Minibinder variants against a Flavobacteriaceae adhesin domain-containing protein

The binder covered an exposed β-strand edge near the N terminus of an adhesin domain-containing protein from Flavobacteriaceae, together with the loops at either end and side chains from neighbouring strands. All structures, and all gains or losses in binding, were computed rather than measured.

Target sequence: MKYFAYFLFVILAINLGYGQKTVKKVFLNPHVTSIQIDTNHFFEVQVETSREKTMVLEASIEGEYQKDLALEVSENGNTLHVAGEFQPYFNDPNDKLSAHKVVSISLHIRIPENKEVYLYGSSSNVMVEGNYKDLKVVLNDGQCTIKEVGQKVSATTRSGPISLIIASGTIKAMSKYGSIAKEYIPKGNEQFNLSSTTGNITITQAR

Starting binder sequence: GIEVLKLKKMPNGNWLKVIRQEIDDKEYIDVIYRVGNWIEQSRYSDIEANRKEIEERIKEAEREIQ

A model of the two together, with the target as the first chain:
Amino acid sequence: MKYFAYFLFVILAINLGYGQKTVKKVFLNPHVTSIQIDTNHFFEVQVETSREKTMVLEASIEGEYQKDLALEVSENGNTLHVAGEFQPYFNDPNDKLSAHKVVSISLHIRIPENKEVYLYGSSSNVMVEGNYKDLKVVLNDGQCTIKEVGQKVSATTRSGPISLIIASGTIKAMSKYGSIAKEYIPKGNEQFNLSSTTGNITITQAR
Amino acid sequence: GIEVLKLKKMPNGNWLKVIRQEIDDKEYIDVIYRVGNWIEQSRYSDIEANRKEIEERIKEAEREIQ
């Protein structure tokens, strides 16, 4: 009987560790023309566009201790700035289990089409899809994946790999020390400028 | 289904709604509120370990909608 009770307690404790938190912000009538996203503190950032006029920002936390996430959004003129704020919630001197400091935070952003978008950071896995007026991505060692993006695109990493998936366009790609693998891409009006110091660049035809 | 736990509407157009709902066989509590041009939603697993944080989020939302 006693060992059976301990077994049930262990099972229940494991299940309690799957608490999940999301924070979602919806901007009902954005008049901003430019969106800047600080990807630092996010493991993964996904940005897509829609024909809806609202902007949706959603952050998801994996882990037991989720109180410390703040999705910071500020407006300055025609520019919206998005960042993660990560409070050290292990300032509690009685929390001896603070080994759970590591959390995985993913950010998913859906915005109206044809905005100017700038994503910047270091190690985040960045995925961008949709139709933008102007897209710029600057990372260090994080991976950058760009799929079917309109008009003008610039992506720069120091060491992170860059993957471009498009149906057509005019592409300039340079990696000083990395490889460039490019499929045939029909010429088009969209302009892509991809640059890295040591990262590999892969260009794939979307069908 | 959706269960409304709290609903508060302000004369200035702001509001707070707290709901419980099941998604993919899991129970959640959502604290949802509007302040001006923004709607915010915080989603928590409906478990005892989250109860205090959910209550603190509701109190914060009540202050924000004033």

The binder's fourth strand and its flanking loops ran antiparallel to the target strand, with binder N37, I39, Q41, R43 and S45 making backbone hydrogen bonds to target L28, V26, K24, T22 and Q20, respectively. Each trial mutated the best design so far and was compared with it.

Trial 1. E40D and S42Y changed the pairing strand, where E40 formed a salt bridge with target K25 and S42 only grazed target T22 and V23. The variant far outperformed the starting design in silico, and both mutations were kept. D40 preserved the salt bridge, and Y42 packed against target V23. The ring probably covered nonpolar surface that serine could hardly reach, although neither mutation was tested alone.

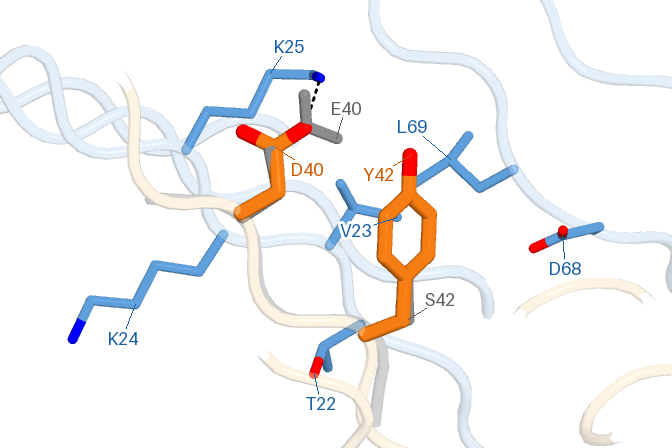
E40D and S42Y near target T22, V23 and K25, with old side chains gray, new ones orange and target residues blue. Only one of the repeated predictions is pictured each time, with dashes for its possible hydrogen bonds; the text follows the consensus of the predictions, so the two can differ.

Trial 2. R43K was combined with E53N. R43 paired with the backbone of target T22, while E53, on the binder's helix, formed a salt bridge with target K21 and lay against the like-charged D68. In silico, the pair underperformed by a wide margin and was dropped. No reliable pose emerged. Loss of the charge facing K21 may have contributed, but its effect could not be separated from that of R43K.

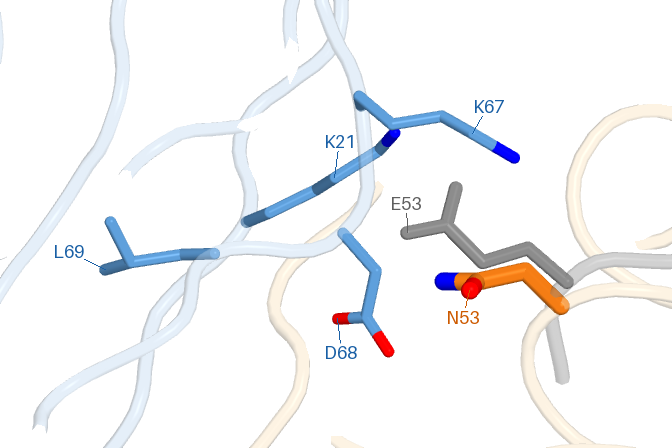
E53N, overlaid on the earlier pose, near target K21 and D68.

Trial 3. I39L altered a residue that paired with the backbone of target V26 and rested against L28. This variant greatly underperformed in silico, so I39 stayed. The binder could not be placed with confidence. Although the two side chains are equal in size, β-branched isoleucine favors strand geometry more than leucine does, which may have mattered in the middle of the pairing.

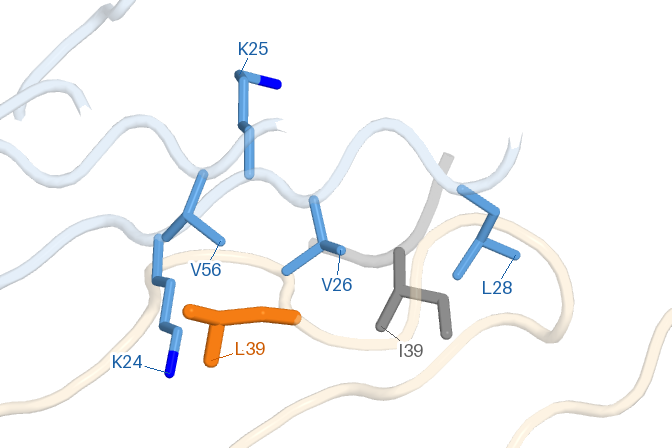
I39L, overlaid on the earlier pose, near target V26 and L28.

Trial 4. N37Q and Q41E were made together. The loop residue N37 lay against target F27 and N29 and hydrogen-bonded to the backbones of L28 and N29, while Q41 paired with target K24. The combination underperformed severely in silico and was discarded. Its binding geometry was uncertain. A longer amide might have fitted the loop poorly, or an acid might have been unsuitable at position 41.

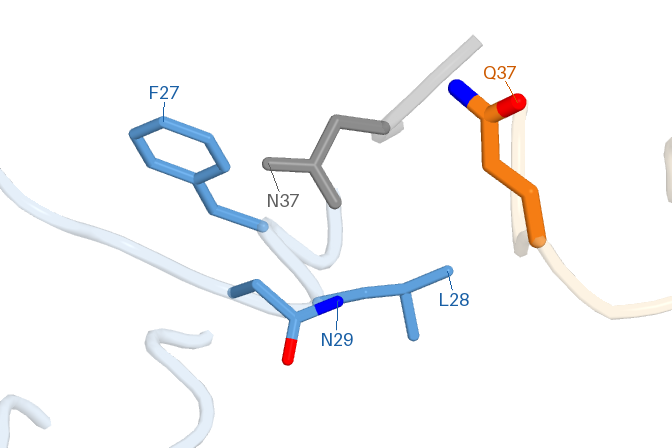
N37Q, overlaid on the earlier pose, near target F27, L28 and N29.

Trial 5. W38I replaced a strand tryptophan that contacted target K25, V26, F27, L57, V73 and L80. It underperformed the best design so far in silico, and W38 was retained. Isoleucine reached only K25 and F27, and binder N37 lost its contacts with target F27 and N29. The broad indole ring appeared necessary to span this largely hydrophobic patch and perhaps to steady the adjoining loop.

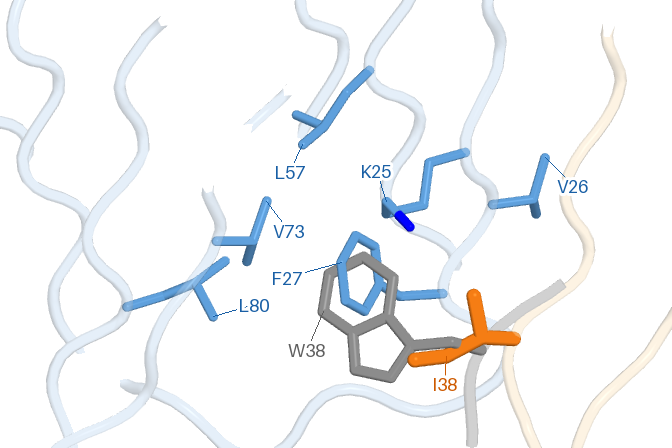
W38I with target K25, F27, L57, V73 and L80.

Trial 6. Y42W and Y44D changed two strand tyrosines, the first resting on target V23 and the second only brushing target K21 and D68. The result was a large underperformance in silico, and both tyrosines stayed. No dependable pose was obtained. Tryptophan may have been too bulky, or D44 may have been repelled by target D68.

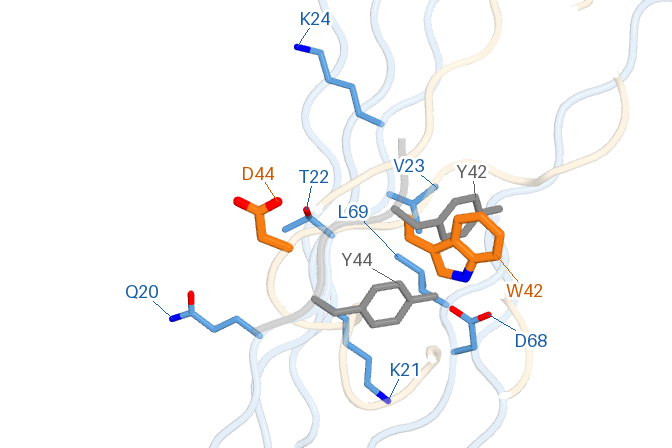
Y42W and Y44D, overlaid on the earlier pose, near target K21, V23 and D68.

Trial 7. K26I accompanied D40N. Binder K26, on the third strand, had no steady target contact, whereas D40 formed a salt bridge with target K25. The variant outperformed in silico and became the best design so far. N40 hydrogen-bonded to K25, binder W38 gained a hydrogen bond to target E75, and I26 made no consistent contact. A charge at position 40 thus seemed dispensable, though the gain could not be assigned to either mutation.

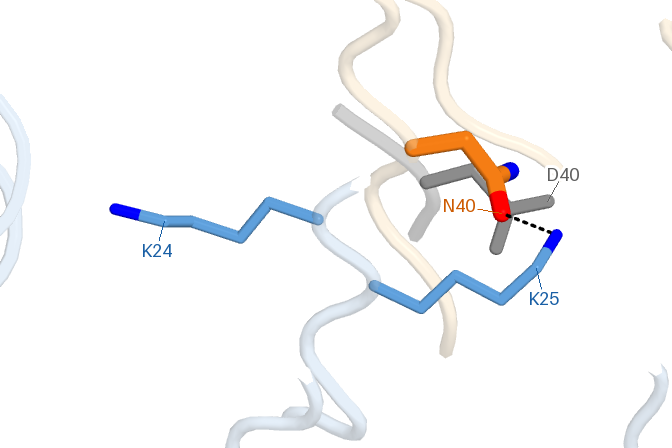
D40N with target K24 and K25.

Trial 8. S45P altered the loop after the pairing strand, where serine hydrogen-bonded to the backbone of target Q20. Proline outperformed serine in silico and was carried forward. The hydrogen bond gave way to packing against target G19, Q20 and K21, and binder I26 and Y28 now also met G19. The ring probably stiffened the loop and offered a surface on which this target segment could settle.

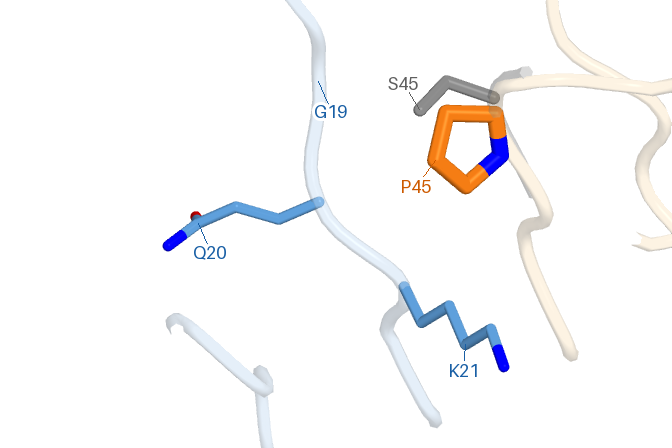
S45P with target G19, Q20 and K21.

Trial 9. R34Y was paired with E53H. R34, on the third strand, lightly touched target L28, and E53 held its salt bridge to target K21 beside D68. The pair strongly underperformed in silico and was not kept. In a shifted pose, Y34 packed against L28, while H53 hydrogen-bonded to target K21 and the Q66 backbone and contacted Q66 and Y89. Binder N37 lost its packing on target N29. The added contacts apparently did not make up for the shift or the lost salt bridge.

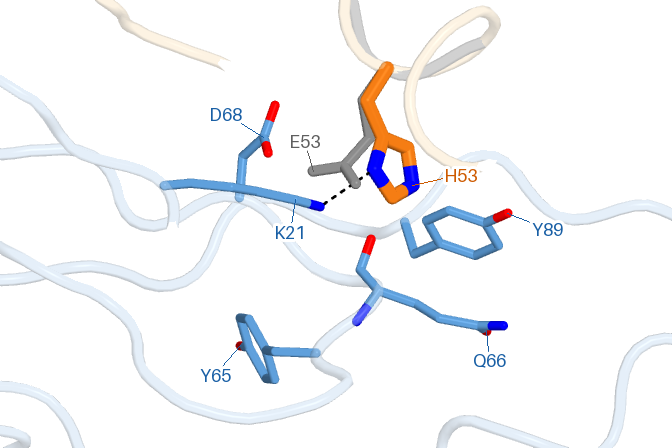
E53H near target K21, Q66 and Y89, with the old binder overlaid on the new pose.

Trial 10. E53D shortened the helix residue that lay between target K21 and D68. The two designs performed about equally in silico, and E53 remained. Aspartate kept the K21 salt bridge and no longer pressed against D68. This suggested that either acid could serve the lysine, and that the nearby like charge carried little net cost.

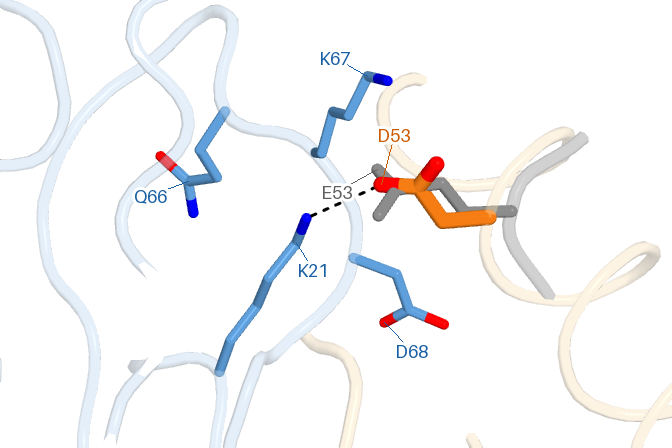
E53D with target K21 and D68.

Trial 11. N37W and R57K changed the asparagine that met target F27, L28 and N29 and a helix arginine that formed a salt bridge with target D68. In silico the variant underperformed heavily, and it was set aside. The binder adopted a different pose, with W37 against target T22, I61, Q66, L69 and L71 and paired with the L71 backbone. K57 had no stable contact. The large ring may have been incompatible with the original loop fit.

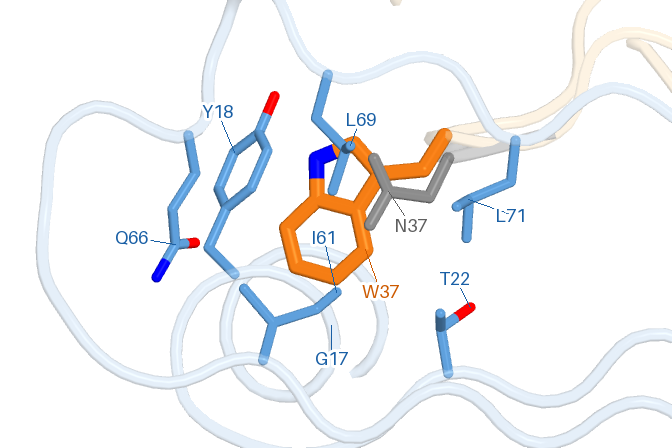
N37W near target T22, I61, L69 and L71, with the old binder overlaid on the new pose.

Trial 12. Q41D changed a strand residue whose only steady contact was backbone pairing with target K24. Aspartate greatly underperformed glutamine in silico and was rejected. The complex had no well-defined pose, so contacts did not explain the loss. Aspartate's low strand propensity may have contributed, but the glutamate variant in trial 4 also fared poorly, leaving negative charge as a possible shared cause.

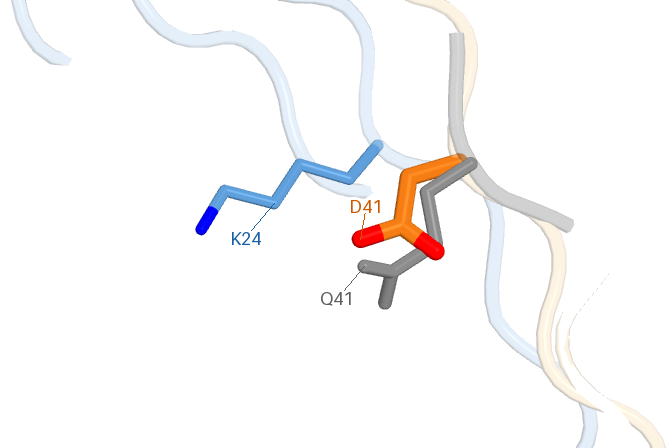
Q41D, overlaid on the earlier pose, near target K24.

Trial 13. Y28Q and R57Y replaced a third-strand tyrosine lying on target G19 and the arginine paired with target D68. Together they underperformed by a large margin in silico, and neither was kept. The pose shifted, Q28 made no steady contact, and Y57 only skimmed target K25. Loss of either the G19 packing or the D68 salt bridge could have been responsible.

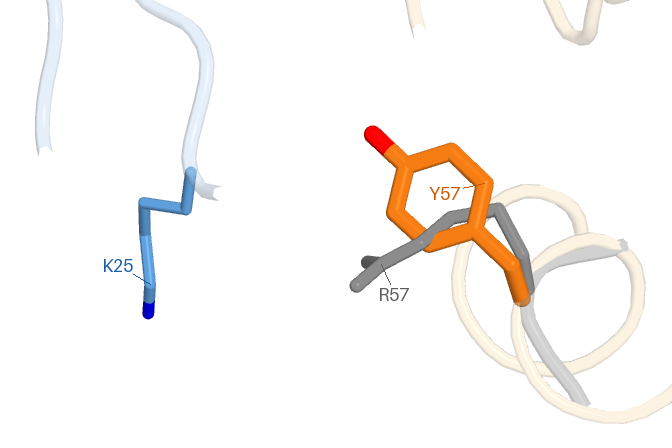
R57Y near target K25, with the old binder overlaid on the new pose.

Trial 14. R34Y was combined with R43N, changing the arginine that grazed target L28 and the one paired with target T22. The variant sharply underperformed in silico, so both arginines stayed. Y34 packed against L28 and N43 preserved the backbone bond, but binder I26 and Y28 left target G19, and N37 lost its hydrogen bond to target N29. Both ends of the interface seemed to loosen, with neither mutation identifiable as the cause.

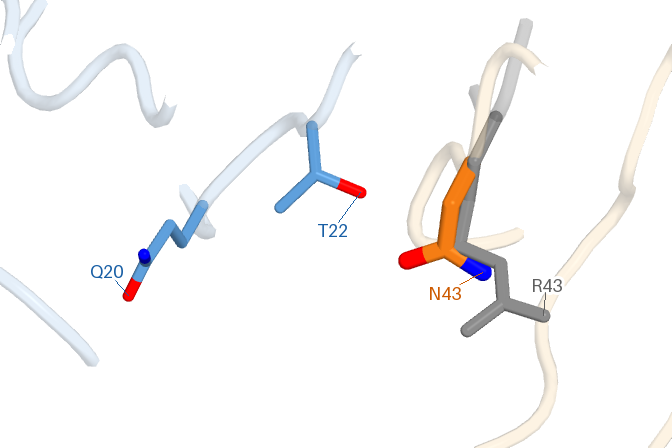
R43N with target Q20 and T22.

Trial 15. Y42Q exchanged the ring resting on target V23 for a flexible polar side chain. In silico, glutamine underperformed by far, and Y42 was retained. No trustworthy pose was found. The result supported a role for tyrosine packing over V23 and was consistent with S42Y having contributed in trial 1.

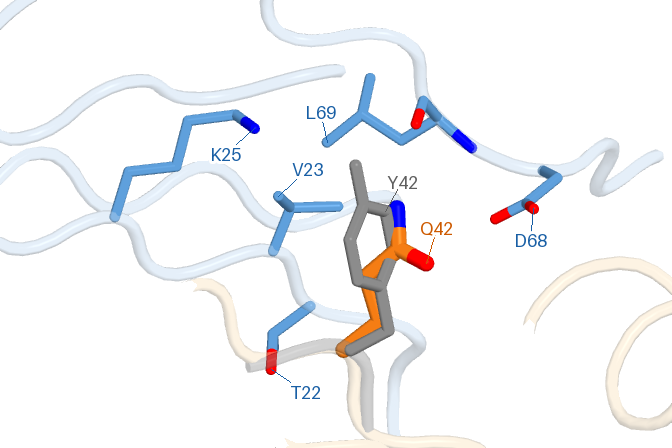
Y42Q, overlaid on the earlier pose, near target V23, D68 and L69.

Trial 16. D46P changed the loop residue after P45, which had no steady target contact. Performance in silico was essentially unchanged, and D46 stayed. P46 likewise made no lasting contact, and binder I26 lost its packing on target G19. Proline presumably offered little here because, unlike P45, it did not rest on the target.

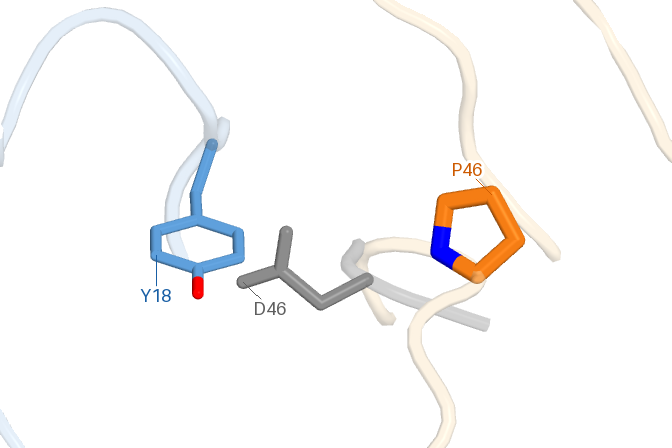
D46P with target Y18.

Trial 17. R57K alone altered the helix residue that formed a salt bridge with target D68. It roughly matched the best design so far in silico and was not adopted. Lysine preserved the bridge, suggesting that either positive side chain sufficed. This pointed to N37W as the main cause of the loss in trial 11.

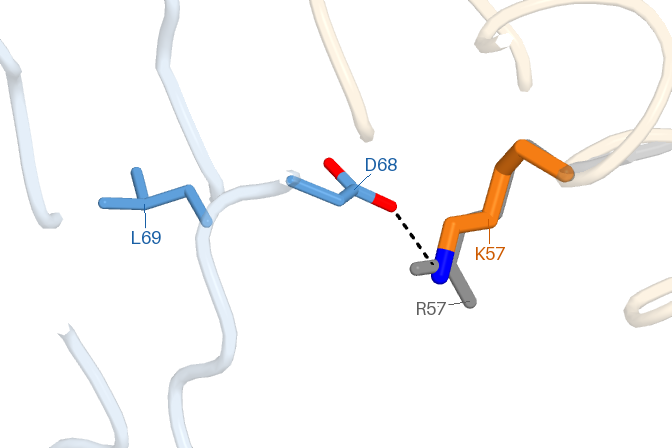
R57K with target D68 and L69.

The best design overall came from trial 8 and carried K26I, E40N (by way of D40), S42Y and S45P. It far outperformed the starting design in silico, and its interface was predicted with confidence.

Final binder sequence: GIEVLKLKKMPNGNWLKVIRQEIDDIEYIDVIYRVGNWINQYRYPDIEANRKEIEERIKEAEREIQ

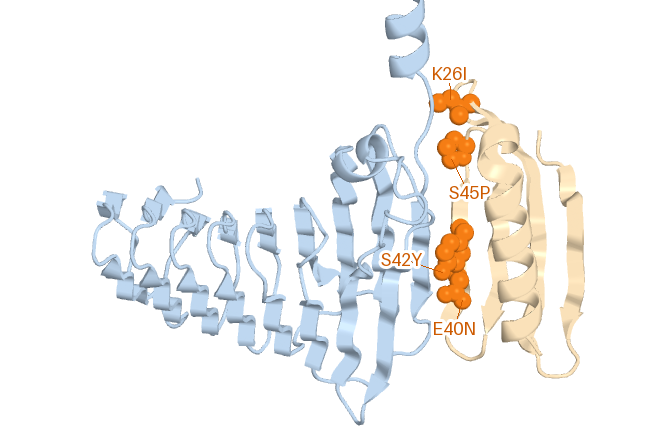
The final complex, with the target pale blue, the binder pale orange and side chains that differ from the start shown as orange spheres.

The predictions favored a binder strand paired along target T22 to L28, with isoleucine at binder position 39 and glutamine at 41. The main side-chain packing came from W38, spanning the hydrophobic patch around target F27, L57, V73 and L80, and from Y42 over target V23. At the strand's ends, a compact N37 suited target F27 to N29, while P45 suited target G19 to K21, with binder I26 and Y28 alongside. A neutral hydrogen-bonding residue at 40 sufficed opposite target K25. On the helix, the favored designs had either acid at 53 facing target K21, and arginine or lysine at 57 facing target D68.

The predictions disfavored a smaller aliphatic residue at 38, leucine at 39, aspartate at 41, glutamine at 42 and, by inference, a bulky ring at 37. Variants that replaced binder Y28, R34, R43 or Y44, or removed either of those helix charges, also ranked poorly, although these mutations were only tested in pairs.